The binder covers a patch of the bacterial toxin CcdB made of several loops, a neighboring strand and the hydrophobic end of the last helix, out to the C-terminus.

Target sequence: MARFDVYANPGNHAATTPYLLDVQSDLLNGLDSRMVIPLRSLKHFPKVKLSTQLTPIFTIEGEKYLLETPKMGAIPLRVLKSHVTSLAQAQDQITAAMDFLFQGY

Starting binder, a 67-residue minibinder: SSPKEEALNLLKFYIIEHAEDSGYSKKQVEIFRKRAEKFIEEALKSKKKRSLFEYKQLMKAVVFGNN

In silico complex, binder last:
């Protein structure tokens, strides 16, 4: 289990939002919860002007997904069972999106 | 549109989507939408520096207010 690992979303919205991105620091791996951001299928996103810095787009298994940074939240560790891939190579883009959530406007 | 306005409209989208998923009527969702639109108008006029997380929490309070 490492920061930026991608897991299958077991929740009710898995058809539109099939993945969860783990964004919790590896220094906190001992906790019983993980901070995650949902990855939403771009096919199921309505025509709203995107903020690509806040909600970047990634390709997973040939399809495009929107990182829904505003929906960041904690979930129980036991929910993260089905590892899919890692987005560690995109860490700068992901952390910049998280920083935008907390920057002043 | 400005980057601030684009981000606030994206927050509105998620808050309204949540309301639709929670079983509110179309009439109530439209009331919520108008509250969010007014909140955004006022936020764009303000010089006060707030994070998008703060804006999300404030917008939720205005949209779903208990009054």
């Amino acid at each position: 289990m490492a920061r930026f690992d991608v897991y299958a979303n077991p929740g009710n919205h898995a058809a539109t939002t099939p993945y969860l991105l783990d964004v919790q620091s590896d220094l906190l791996n001992g906790l019983d919860s993980r901070m995650v951001i949902p990855l939403r299928s771009l096919k199921h996103f309505p025509k709203v002007k995107l903020s690509t810095q806040l909600t970047p787009i990634f390709t997973i298994e040939g399809e495009k997904y929107l990182l829904e940074t505003p929906k960041m939240g904690a979930i129980p560790l036991r929910v993260l069972k089905s590892h899919v891939t890692s987005l560690a190579q995109a860490q700068d883009q992901i952390t910049a999106a998280m920083d935008f959530l907390f920057q002043g406007y | 549109s400005s980057p601030k306005e684009e981000a606030l409209n994206l927050l509105k989208f998620y808050i309204i989507e949540h309301a639709e998923d929670s079983g509110y009527s179309k009439k109530q969702v439209e009331i919520f939408r108008k509250r969010a639109e007014k909140f955004i108008e006022e936020a764009l006029k303000s010089k006060k520096k707030r994070s998008l997380f703060e804006y999300k929490q404030l917008m939720k309070a205005v949209v779903f207010g208990n009054n």

All structures and binding changes here are computed, not measured. Each candidate edits the reference, the best design so far, and is compared with it. Residues belong to the binder unless labelled as the target's.

## Candidate 1

Tyr14Lys/Lys49Ser/Ser51Leu alters two regions. In helix 1, Tyr14 hydrogen-bonds to target Glu68 and lies against target Pro70 and Lys71. In the loop before helix 3, Lys49 touches target Gly104 and Tyr105, and Ser51 touches target Phe102.

The result is a large predicted loss. No reliable bound structure emerges, so the cause cannot be traced.

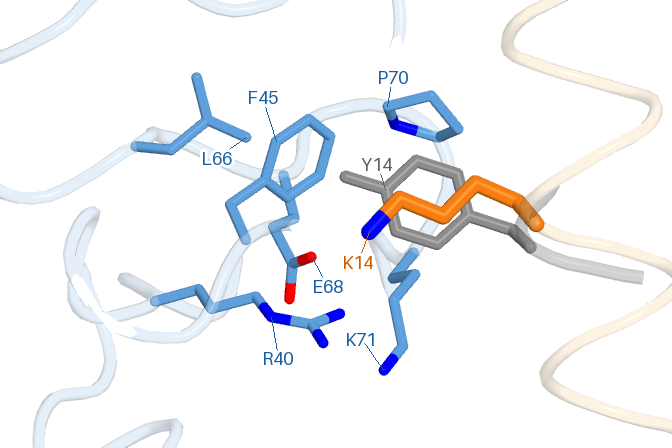
Tyr14Lys, overlaid on the earlier pose near target Glu68, Pro70 and Lys71, with the old side chain gray, the new one orange and target residues blue. Throughout, dashed lines are the polar contacts of just the one model drawn; a bond that most other predictions lack is treated as absent in the text.

## Candidate 2

Glu6Asp shortens an acidic helix 1 side chain that rests against target Lys49.

This candidate is predicted to bind more tightly and becomes the reference. Asp6 keeps the contact and adds a salt bridge, suggesting that in this setting it positions its charge better.

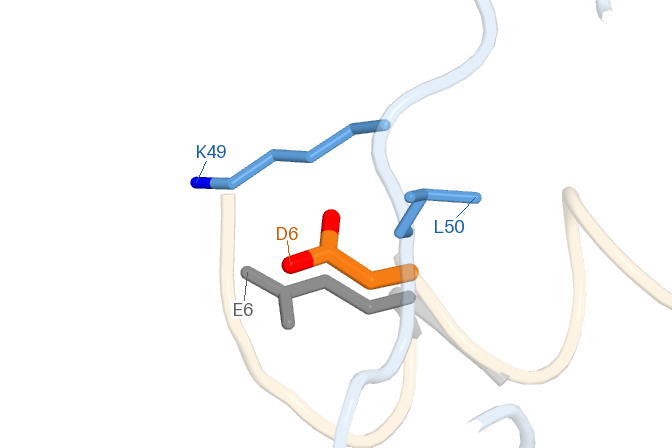
Glu6Asp beside target Lys49 and Leu50.

## Candidate 3

In Leu10Trp/Phe13Trp/Lys49Val/Tyr55Ile, the original Leu10 touches target Thr55, and Phe13 sits against target Phe45, Pro46 and Val48. Lys49 contacts target Tyr105, which Tyr55 in helix 3 only grazes.

The set is computed to be unfavorable. Both tryptophans reach more target residues, but Tyr14 loses its contacts with target Glu68 and Pro70. Trp10 now touches both, so it may be crowding out its neighbor.

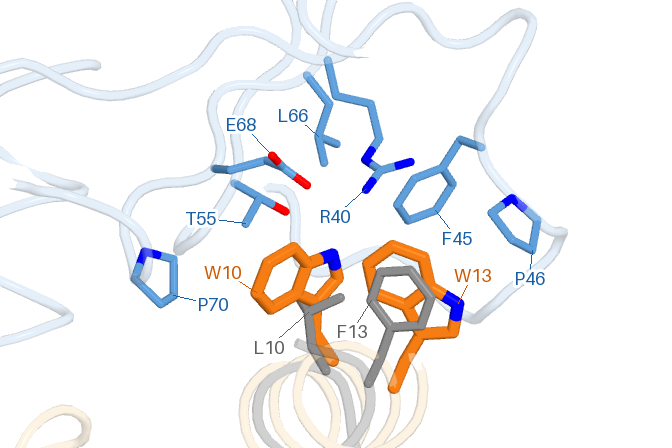
Leu10Trp and Phe13Trp among target Phe45, Thr55, Glu68 and Pro70.

## Candidate 4

Lys4Glu/Leu10Met/Arg50Lys/Lys56Met replaces four contacting residues. Lys4 touches target Tyr105 and Leu10 target Thr55. Arg50 shares a backbone hydrogen bond with target Tyr105, and Lys56 bonds to the backbone of target Pro70.

A predicted gain makes this the reference, although both hydrogen bonds disappear. Met10 extends to target Leu50 and Ser51, Ala7 meets target Phe100, and Ser1 hydrogen-bonds to target Lys49. Better seating of helix 1 may be responsible, but no edit is isolated.

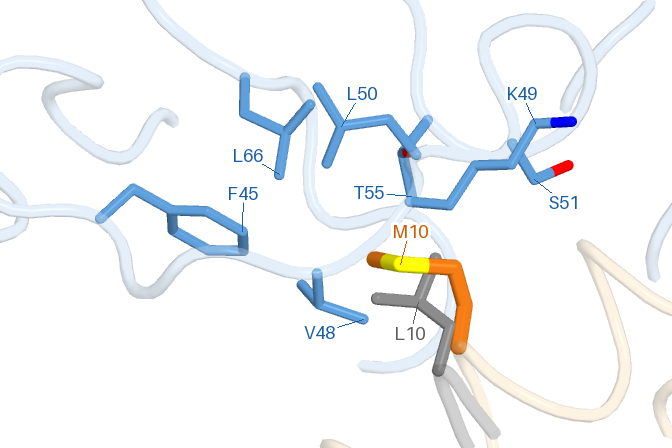
Leu10Met near target Leu50, Ser51 and Thr55.

## Candidate 5

Tyr14Phe removes the hydroxyl from the ring that hydrogen-bonds to target Glu68.

Predicted binding is essentially unchanged, and Tyr14 stays. The phenylalanine still covers target Glu68, Pro70 and Lys71, so the hydrogen bond appears to contribute little.

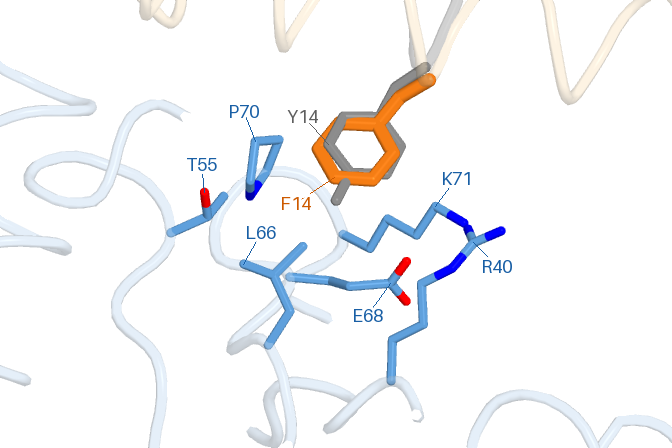
Tyr14Phe facing target Glu68, Pro70 and Lys71.

## Candidate 6

Ala7Val enlarges a small helix 1 residue lying against target Phe100.

The predicted loss is large. Val7 keeps that contact, but Ser1 loses its bond to target Lys49 and Asp6 leaves target Ser51. A branched side chain probably lacks room here and shifts the helix.

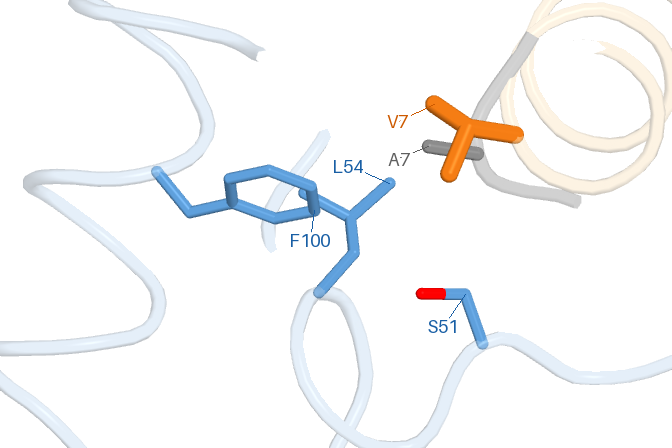
Ala7Val beside target Ser51, Leu54 and Phe100.

## Candidate 7

Tyr14Leu/Tyr55Asp/Ala61Lys replaces the ring against target Glu68, Pro70 and Lys71, plus two helix 3 residues with no lasting target contact.

This candidate is predicted to bind much more tightly and takes over as the reference. Leu14 keeps only target Pro70, Lys61 stays off the interface, and Leu11 gains target Leu54. Asp55 touches and hydrogen-bonds to target Tyr105, a plausible source of the gain, though it is not tested alone.

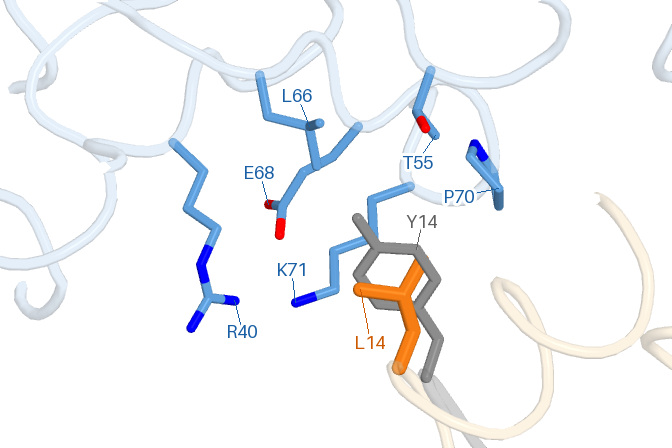
Tyr14Leu near target Glu68, Pro70 and Lys71.

## Candidate 8

Pro3Phe/Leu11Val/Lys50Gln involves Pro3, which skims target Ser51, Gln53 and Phe100, and Leu11, which rests on target Leu54 and Pro70. In this reference, Lys50 lies against target Tyr105 and makes a backbone hydrogen bond to it.

The combination is computed to be strongly unfavorable. Phe3 adds little, Val11 hardly reaches its partners, and Gln50 loses hold of the target. Thinner hydrophobic contact and a looser loop may both contribute.

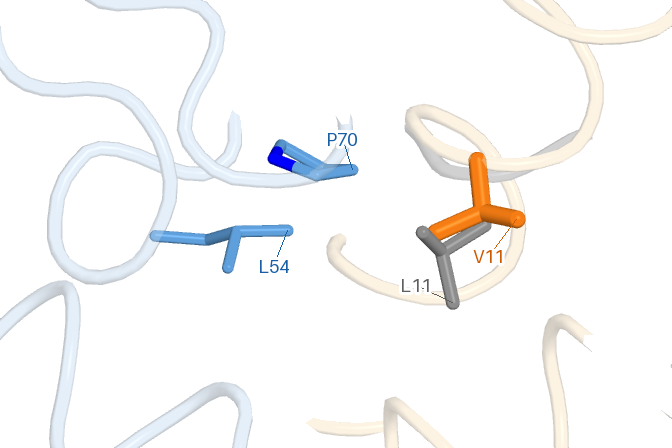
Leu11Val opposite target Leu54 and Pro70.

## Candidate 9

Leu14Phe restores a ring where leucine touches only target Pro70.

The prediction is neutral, so Leu14 remains. Phe14 adds target Thr55, Glu68 and Lys71, while Met56 loses target Pro70. With tyrosine and phenylalanine also comparable, this position seems to accept several sizable hydrophobic side chains.

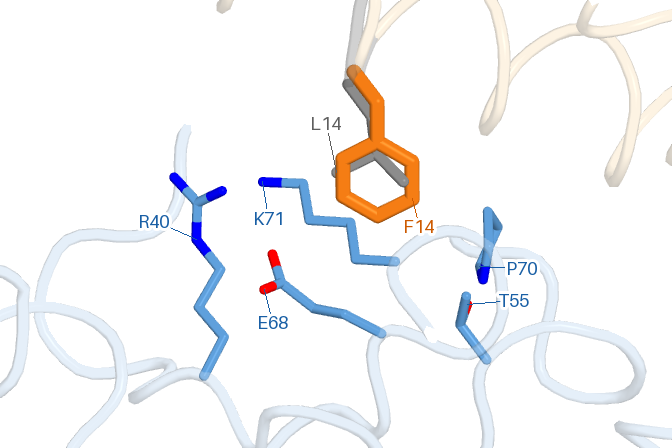
Leu14Phe near target Thr55, Glu68, Pro70 and Lys71.

## Candidate 10

In Glu4Leu/Ile31Leu/Ala43Val/Asp55Tyr, three original residues meet target Tyr105: Glu4 rests on it, Asp55 hydrogen-bonds to it, and Ala43 in helix 2 brushes it. Ile31 lies off the interface.

The candidate is predicted to bind more weakly. Leu4 keeps its contact, but Val43 and Tyr55 make none that lasts, and Ala7 leaves target Leu54 and Phe100. Losing the Asp55 bond is one possible cause among several.

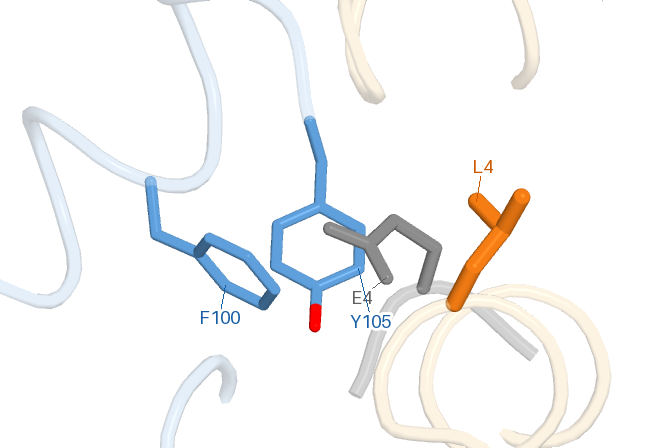
Glu4Leu beside target Phe100 and Tyr105.

## Candidate 11

Glu4Arg/Leu14His/Lys50Met/Leu52Phe replaces Glu4 and Lys50, both against target Tyr105, and Leu14, against target Pro70. Leu52, in helix 3, nestles among target Phe100, Leu101 and Tyr105 and shares a backbone hydrogen bond with target Leu101.

A large predicted loss follows, with no dependable binding pose. Phe52 might overfill its site, but there are no trustworthy contacts to confirm this.

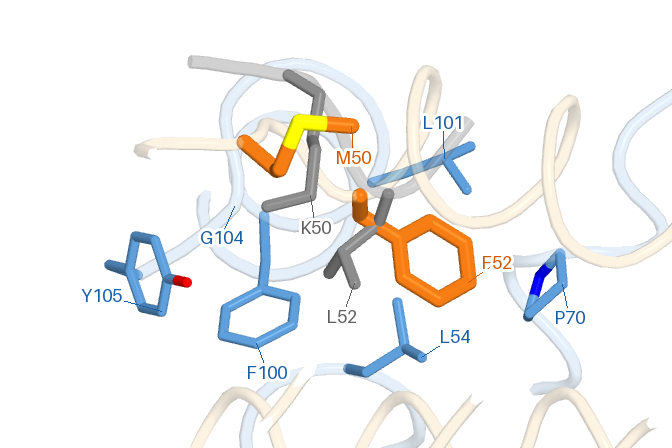
Leu52Phe and Lys50Met near target Phe100, Leu101 and Tyr105.

## Candidate 12

Glu4Leu/Ala43Val/Lys50Leu changes three neighbors of target Tyr105, including the backbone-bonded Lys50.

These edits are computed to be unfavorable. Leu50 makes only glancing contact and lacks the backbone bond, hinting at a shifted loop. However, the other two edits also appear in candidate 10 and could account for both losses.

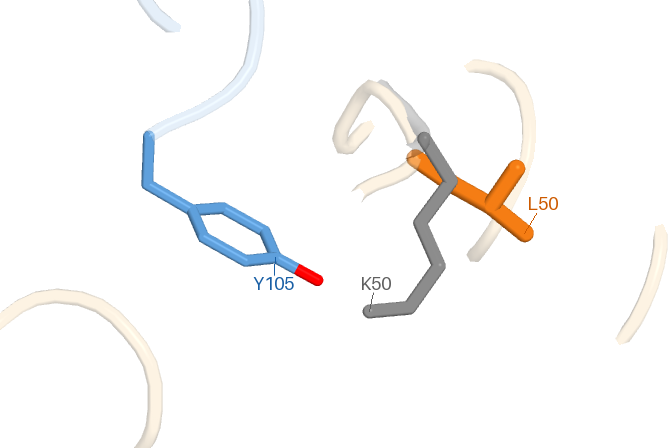
Lys50Leu next to target Tyr105.

## Candidate 13

Glu17Asn neutralizes a helix 1 residue that forms a salt bridge with target Arg40 but also sits near the like-charged target Glu68.

The candidate is predicted to bind far more weakly. Asn17 touches target Phe45 instead, and Asp6 and Leu11 lose contacts further along the helix. The salt bridge likely anchors helix 1 and outweighs any repulsion.

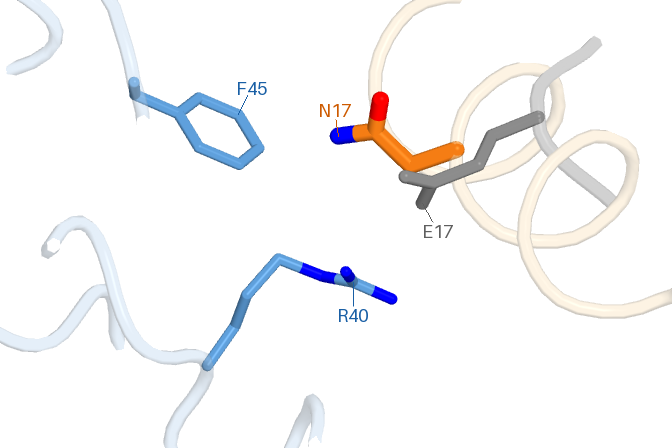
Glu17Asn beside target Arg40 and Phe45.

## Candidate 14

Leu8Glu/Met10Phe/Leu11Pro/Lys50Leu falls mostly in helix 1. Leu8 grazes target Tyr105, Met10 touches target Leu50, and Leu11 spans target Leu54 and Pro70. Lys50 bonds to target Tyr105.

The predicted loss is severe, and no credible complex is modelled. Proline cannot donate a helical backbone hydrogen bond, making Pro11 a suspect, though not a proven one.

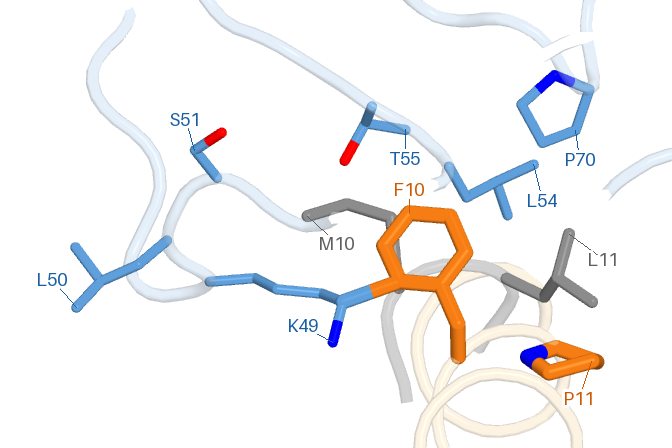
Met10Phe and Leu11Pro near target Leu50, Leu54 and Pro70.

## Candidate 15

Ala43Glu puts a charge in helix 2, where alanine lightly touches target Tyr105.

This edit is computed to be highly unfavorable. Glu43 finds no stable partner, and Lys50 loses both its backbone bond and its contact with target Tyr105. Added bulk, or repulsion from the target's terminal carboxylate, may displace the loop.

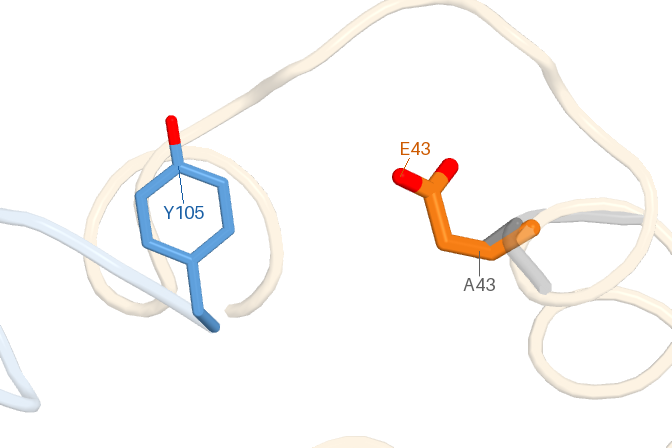
Ala43Glu near target Tyr105.

## Candidate 16

Asp6Glu lengthens the residue that touches target Ser51 and forms a salt bridge with target Lys49.

Predicted binding barely moves, and Asp6 is kept. Glu6 loses the salt bridge, while Pro3 and Glu4 gain target Phe100, perhaps compensating. The advantage of aspartate in candidate 2 thus seems to depend on its surroundings.

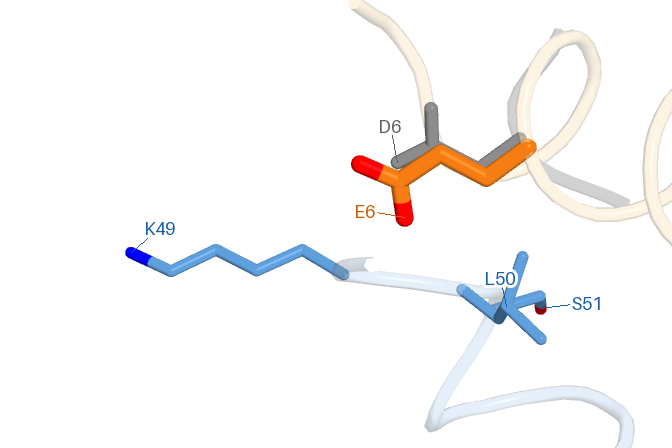
Asp6Glu near target Lys49, Leu50 and Ser51.

## What the target wants

The best design is candidate 7, carrying Lys4Glu/Glu6Asp/Leu10Met/Tyr14Leu/Arg50Lys/Tyr55Asp/Lys56Met/Ala61Lys. Its interface is modelled with confidence, and it is predicted to bind much more tightly than the starting binder.

Final sequence: SSPEEDALNMLKFLIIEHAEDSGYSKKQVEIFRKRAEKFIEEALKSKKKKSLFEDMQLMKKVVFGNN

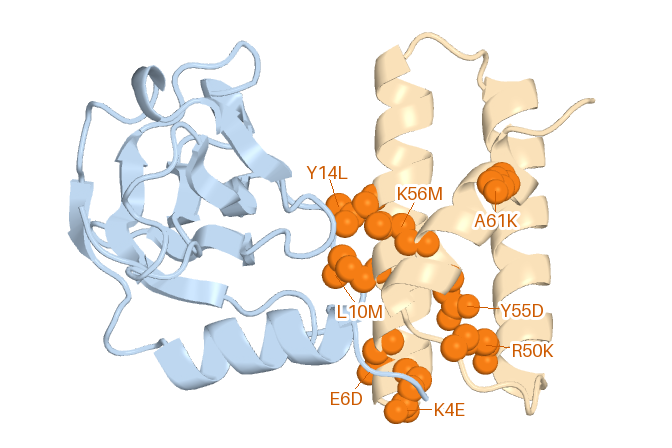
The final complex, with the target pale blue, the binder pale orange and side chains that differ from the start as orange spheres.

Along helix 1, the predictions favor an acid at position 17 for target Arg40 and a small residue at position 7 against target Phe100. Hydrophobic Met10, Leu11 and Phe13 cover target Leu50, Leu54, Pro70 and Phe45, although their individual contributions are not isolated. Position 14 tolerates leucine or an aromatic ring, and position 6 accepts either acid in the final design.

At the target's C-terminus, the favored arrangement has Leu52 and Phe53 against target Phe100 to Phe102, with backbone bonds to target Leu101. Lys50 and Asp55 hydrogen-bond to target Tyr105, with a small Ala43 nearby.

The predictions argue against enlarging Ala7, neutralizing Glu17 or placing glutamate at position 43. Evidence from combined edits also cautions against shortening Leu11, putting proline there or crowding helix 1 with tryptophans, whose extra contacts bring no predicted gain.